Side chain changes in a nanobody designed against a globin-coupled chemotaxis protein

The target is a globin-coupled methyl-accepting chemotaxis protein from Roseobacteraceae, possibly a single domain of it: MLAVKQISLVRNDFRRLAPVRPEMFKRFYERLFEIAPHTRDLYSESLTEEAIRVNGLLEIAFLSLDHPQAMFATLHTLGRDFSGFGIWETQSDLVVDLLVEVFAEFGGEDWGTELEKAWHSVLSFIAQGMKEGVVPKGAIA

The starting binder is a 124-residue nanobody: EVQLVESGGGLVQPGGSLRLSCAASGFFFRLRGMSWVRQAPGKGLEWIGRIEPYGDTDYNPSLESLVTISRDNSKNTLYLQMNSLRAEDTATYYCARDTFYFEGNELYYGMDVWGQGTTVTVSS

Structure prediction before any mutation:
Amino acid sequence: MLAVKQISLVRNDFRRLAPVRPEMFKRFYERLFEIAPHTRDLYSESLTEEAIRVNGLLEIAFLSLDHPQAMFATLHTLGRDFSGFGIWETQSDLVVDLLVEVFAEFGGEDWGTELEKAWHSVLSFIAQGMKEGVVPKGAIA
Amino acid sequence: EVQLVESGGGLVQPGGSLRLSCAASGFFFRLRGMSWVRQAPGKGLEWIGRIEPYGDTDYNPSLESLVTISRDNSKNTLYLQMNSLRAEDTATYYCARDTFYFEGNELYYGMDVWGQGTTVTVSS
């Protein structure tokens, strides 16, 4: 279970990042394509449009963390809606780690161990919830 | 691709010391917890300990006085220092990448990528 403090840290930092999120998510895709060049063929739109998509996903996911009764259903739906886009479904550990790396790059002097752990935990939780929406619980991984 | 490669095993005399290394590639090593596990001949797996990304360690209580786990994030390398080795420490030693998952409301840890192992033999 995610700690309330970790969720709060992530939300506050995500809000702080609002003016730079377009550049930040563009950087995410640029680095993804450097690390895994074959993934470029999985994305048909401009990096600006892909950045908007990823930002929208995170906003919906973070909102769901306030609503425990609907949280898993929301994450499952996000997983199904984003199934087949990019590599998140099959390489979620790479996606999570790269997002944390990019957030750290834009984190400045306020970025520290506690915030980094919080981001990693929250994003991993979201990624796992989304995977459960695509691969039902109990399926062979 | 994610890879873990152990090295530093071999023959060592009782009472001796040995440092094992684990070279990691294909993932963001600095963001992942890592574990050491061993398997003595004819025995099951025995967890030795783990190290978090920023250096916090957690050890099997029965081995805590004999081992030290460390990491160098700049070199993507995990280490296991073993001292005062005994014949019962003869085993194949594996490094592994920690992972975690949720089961209901509880967080569980596991290991999702394993190295090939390096064999340590303690014999006079």

The site is mostly helical, with an acidic stretch formed by the target's D93, D97, E101 and E116. The nanobody meets these with R30 and R32 from its CDR1 loop and R97 from CDR3. Its F28 and L31 cover nearby nonpolar surface, Y54 in CDR2 lies against target T113 and K117, and F100 and F102 reach the target's S124 to Q128.

Every structure and every effect on binding here is computed, and none is measured. Residues are numbered sequentially along each chain, without an antibody scheme. Each trial is compared with the baseline, meaning the best design so far.

1. Does predicted binding rise after Y54R? No, it falls. The binder's tyrosine rests against target T113 and K117 and hydrogen bonds to E116, while the arginine variant has no reliable placement. Arginine could in principle pair with E116, but it gives up the ring and brings positive charge near K117, which may explain the loss.

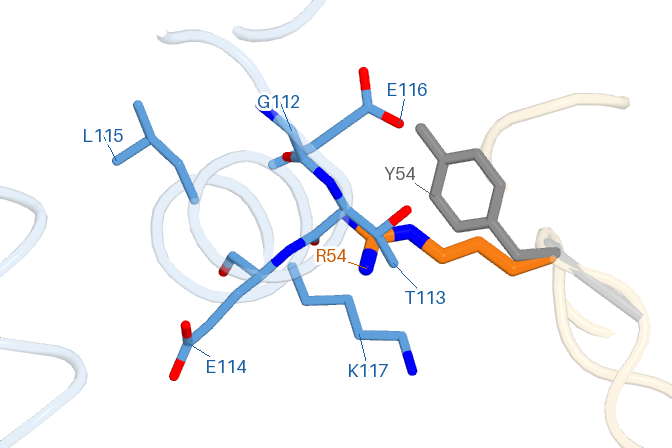
Y54R overlaid on the baseline pose near target T113, E116 and K117, with the old side chain gray, the new one orange and target residues blue. Each close-up shows one of several predicted models, with close polar atoms joined by dashes; the discussion ignores those that don't recur across predictions.

2. Relative to the baseline, would Y54N be expected to raise or lower binding? Lower it, most likely. Asparagine can form hydrogen bonds, but it is probably too short to cover target T113 and K117 and reach E116 as tyrosine does. Its own contacts are uncertain, and the starting design remains the baseline.

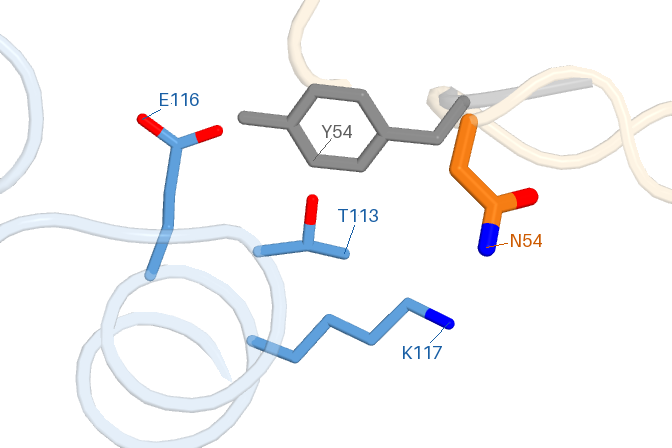
Y54N overlaid on the baseline pose, with target T113, E116 and K117.

3. Does E52D improve binding, or is it a liability? It improves predicted binding. The glutamate in CDR2 has no consistent partner on the target, whereas aspartate forms a salt bridge with target K117. Elsewhere, binder R32 settles against target D93. With the same charge and one less methylene, aspartate may hold its carboxylate in a more useful place. E52D joins the baseline.

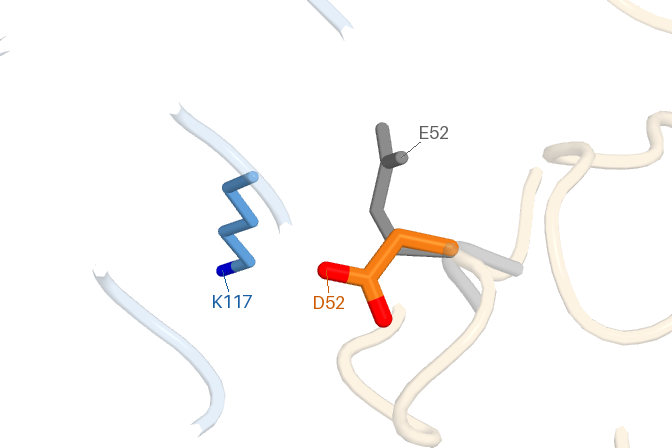
E52D beside target K117.

4. Is the Y54Q variant worth pursuing? No, it is predicted to bind far worse. In this baseline, the tyrosine lies against target T113, E116 and K117 and still hydrogen bonds to E116. The glutamine variant cannot be placed with confidence. Glutamine reaches further than asparagine, so the missing ingredient may be the broad, rigid ring.

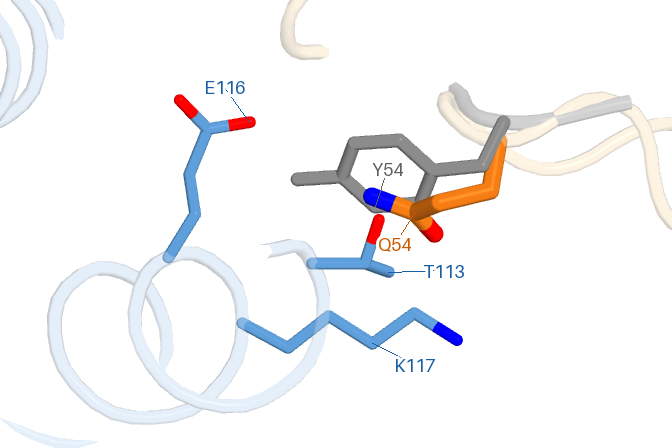
Y54Q superimposed on the baseline pose, with target T113, E116 and K117.

5. Might L31D+G104N make this a weaker or a stronger binder? A far weaker one, by prediction, with no dependable pose. Binder L31 sits against target D97, V100 and E116, so aspartate would put negative charge among acids. Binder G104 only grazes target F72, though replacing a glycine can restrict a loop. Repulsion is plausible, but this trial cannot separate the two changes.

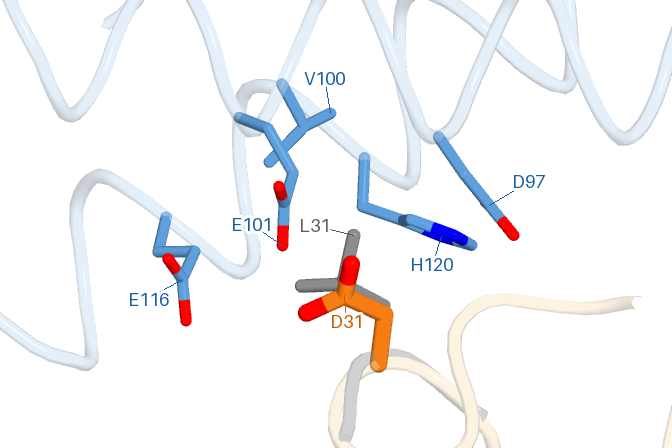
L31D overlaid on the baseline pose among target D97, V100, E101, E116 and H120.

6. R32I: keep or toss? Toss, since modelled binding worsens sharply. The binder's arginine forms salt bridges with target D93 and D97, lies against D93 and hydrogen bonds to its backbone. An isoleucine side chain offers neither charge nor hydrogen bonds, which is probably why the variant finds no convincing position on the target.

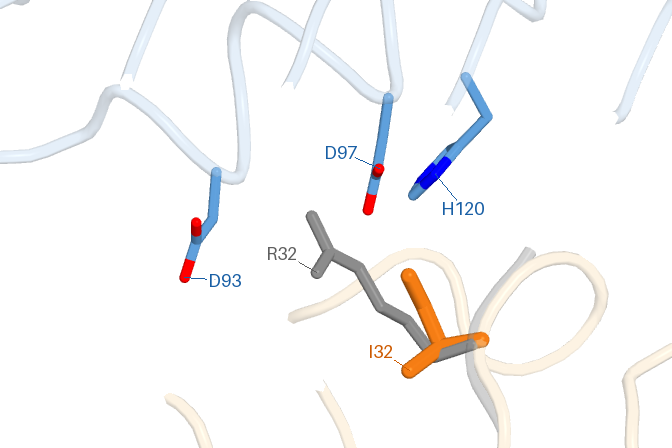
R32I superimposed on the baseline pose, with target D93, D97 and H120.

7. Does computed binding go up after F28W? No, it drops a long way. The binder's phenylalanine nestles among target I35, L94 and L98, with D97 and E101 alongside. Tryptophan is also aromatic, but its larger ring system may not fit that space. With no trustworthy pose for the variant, crowding remains an inference.

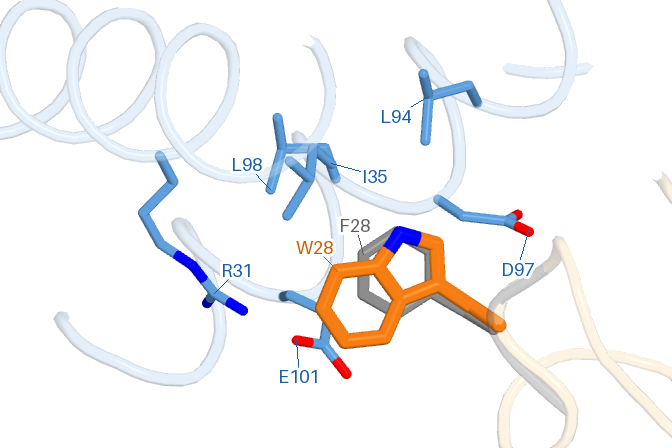
F28W overlaid on the baseline pose among target R31, I35, L94, D97, L98 and E101.

8. Would R97K+Y101H be expected to raise or lower binding? Raise it, most likely, and by a wide margin. Lysine keeps arginine's salt bridge with target D93, and histidine, like tyrosine, only brushes target Q128. The differences appear around them. Binder T99 gains a hydrogen bond to target D93, binder F102 trades target M1 for F72 and G129, and binder D52 loses its bridge to target K117. CDR3 may be seating better as a whole, though neither change can be credited alone. Both join E52D in the baseline.

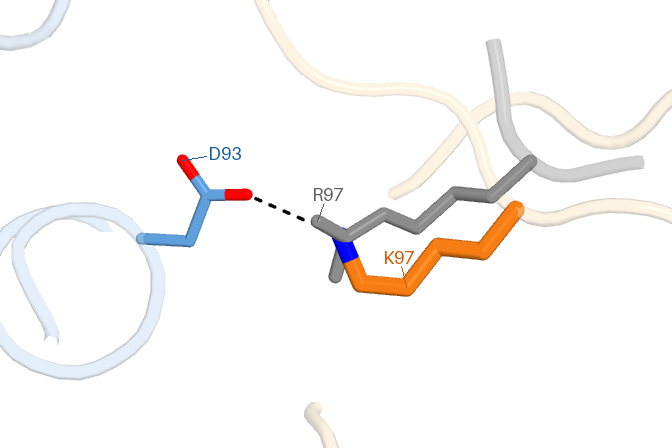
R97K beside target D93.

9. Is R30K+D98Y an improvement or a liability? It is a predicted liability. Binder R30 bridges to target E101 and E116, while lysine keeps only E101, perhaps because it lacks arginine's long reach and broad charged tip. Binder D98 skims target D93, and its tyrosine replacement has no steady contact. Binder R32 gains a hydrogen bond to target H120, but that does not make up the loss, which could come from either change.

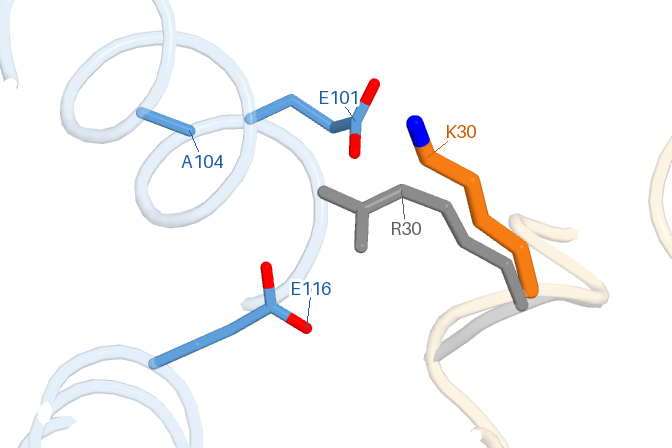
R30K with target E101, A104 and E116.

10. Is L31F worth pursuing for binding? No, it is expected to bind worse. Phenylalanine keeps leucine's contacts with target D97, V100, E101 and E116 and adds H120, while binder E106 picks up target M1. The contacts do not explain the decline. The ring may be an awkward fit, and touching more of the target is no guarantee of a better design.

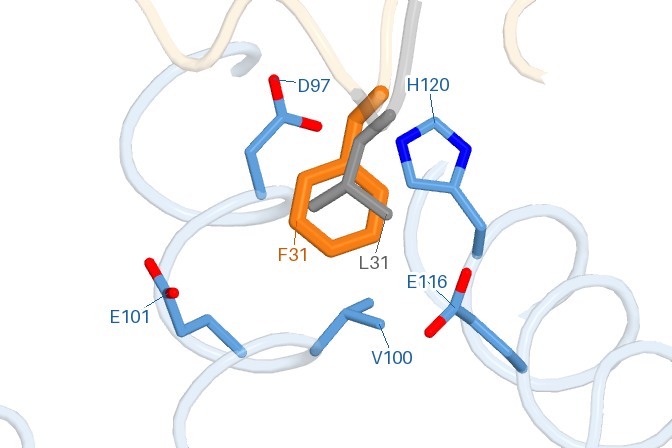
L31F among target D97, V100, E101, E116 and H120.

11. Would K97P leave the binder stronger or weaker? Much weaker, according to the prediction. Proline removes the charge that pairs binder K97 with target D93, and the variant has no well-defined pose. It also constrains the backbone at the base of CDR3, so a distorted loop could contribute along with the missing salt bridge.

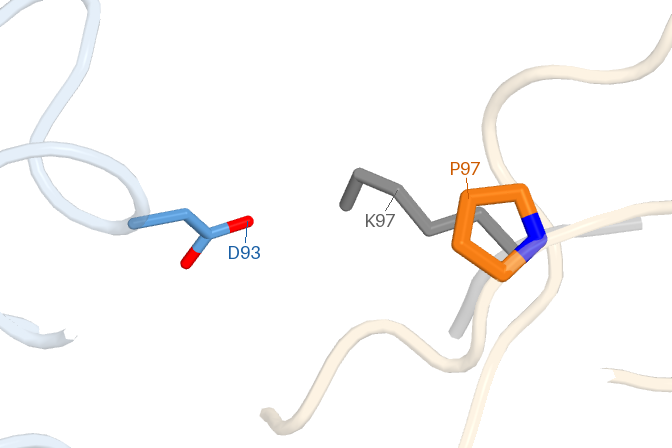
K97P beside target D93.

12. K97I+D112M: keep or toss? Toss, as predicted binding is far worse and the placement uncertain. Binder D112 sits near the like charge of target D93, so methionine could ease some repulsion, but isoleucine cannot replace K97's salt bridge to that same residue. Together with the proline result, this suggests that position 97 needs positive charge, although D112M may carry its own cost.

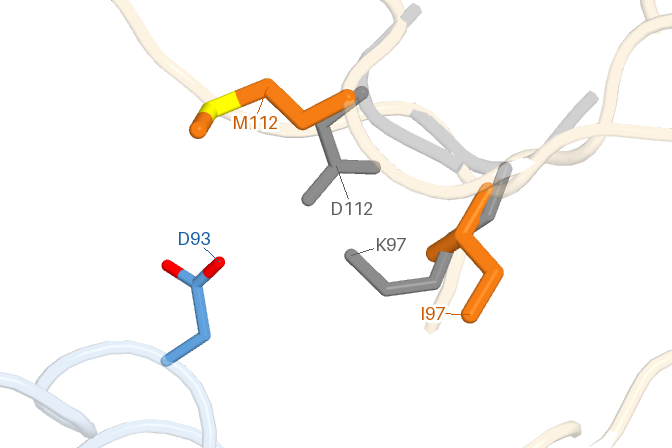
K97I+D112M with target D93.

13. Does modelled binding rise with L31E? No, it falls steeply, and no reliable pose emerges. The binder's leucine contacts target V100 amid the acidic D97, E101 and E116. Glutamate would weaken that nonpolar contact and add a repelling charge. Because this change comes alone, it supports the idea that aspartate here contributes to the loss in trial 5.

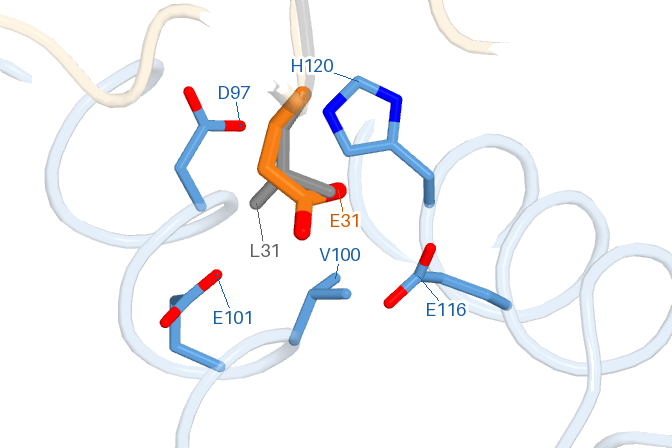
L31E overlaid on the baseline pose among target D97, V100, E101, E116 and H120.

14. Against the baseline, is N105L expected to raise or lower binding? Raise it, most likely. The binder's asparagine rests on target F72, whereas leucine lies against target L2 and F125 and makes a backbone-to-backbone hydrogen bond with L2. Binder R32 gains packing and a hydrogen bond with target H120, and binder F100 reaches target S121, while binder F102 leaves target F72, G129 and E132. A nonpolar side chain seems to suit the greasy surface of L2 and F125. N105L is carried forward.

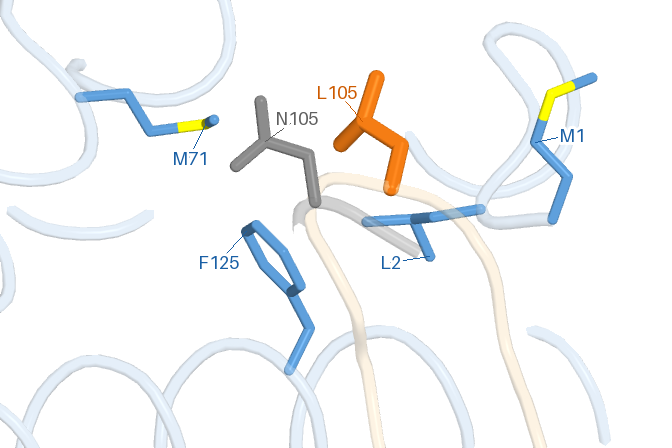
N105L with target M1, L2, M71 and F125, the previous binder overlaid on the new pose.

15. Does Y54F+L105F help binding or hurt it? It is predicted to hurt. Binder F54 lies against target T113, E116 and K117 but lacks the hydroxyl that bonds to E116. Binder F105 keeps leucine's contacts with target L2 and F125, including the backbone bond, and adds M71. The lost hydrogen bond is a reasonable suspect, but extra bulk at position 105 cannot be ruled out.

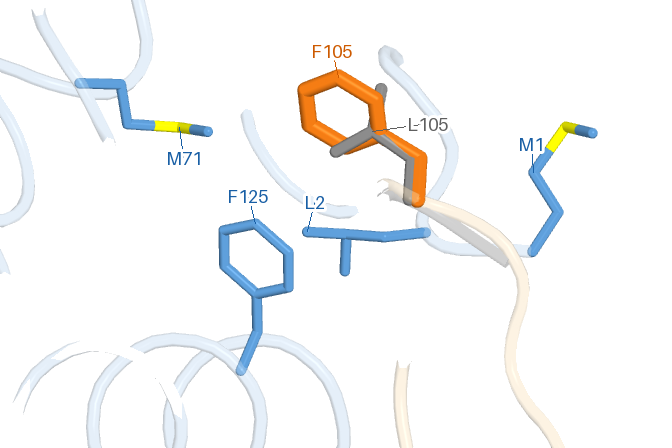
L105F with target M1, L2, M71 and F125.

16. Is the F100I variant worth pursuing? Not for binding, which is predicted to stay about the same. The binder's phenylalanine spans target H120, S121 and S124, while isoleucine touches only S124, and binder R32 loses its hold on H120 too. Those contacts apparently add little, or something else offsets their loss. The baseline keeps F100.

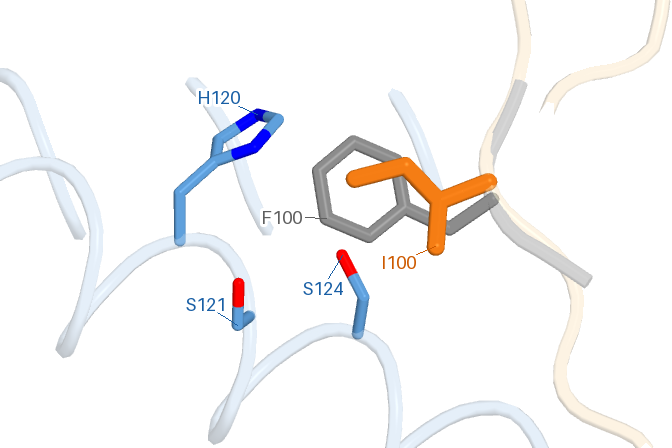
F100I with target H120, S121 and S124.

The best design in the series carries E52D+R97K+Y101H+N105L. Its interface is modelled with confidence, and it is predicted to bind far better than the start.

Its sequence is: EVQLVESGGGLVQPGGSLRLSCAASGFFFRLRGMSWVRQAPGKGLEWIGRIDPYGDTDYNPSLESLVTISRDNSKNTLYLQMNSLRAEDTATYYCAKDTFHFEGLELYYGMDVWGQGTTVTVSS

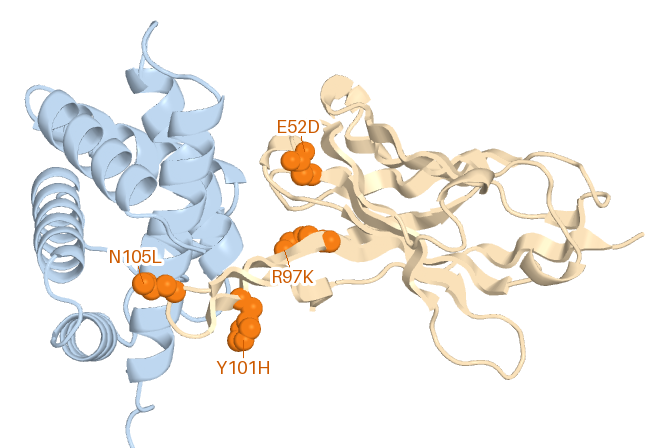
The whole final complex, with the target pale blue, the binder pale orange and the side chains of E52D+R97K+Y101H+N105L as orange spheres.

Against this target, the predictions favor positive charge facing the acidic stretch. Binder R30 pairs with target E101 and E116, binder R32 with target D93 and D97, and binder K97 with D93, helped by a hydrogen bond from binder T99. Lysine at 97 is favored together with histidine at 101. Aspartate is preferred to glutamate at 52, although its salt bridge does not persist.

Around those charges, the predictions favor side chains of particular sizes: phenylalanine at binder position 28, leucine at 31, and tyrosine at 54, for its ring and possibly its hydroxyl. In CDR3, F102 lies against target F125 and Q128, leucine at 105 suits target L2 and F125, and position 100 accepts either phenylalanine or isoleucine. The predictions argue against an acid at 31, larger side chains at 28 or 31, nonaromatic replacements at 54, and removing the positive charge at 32 or 97.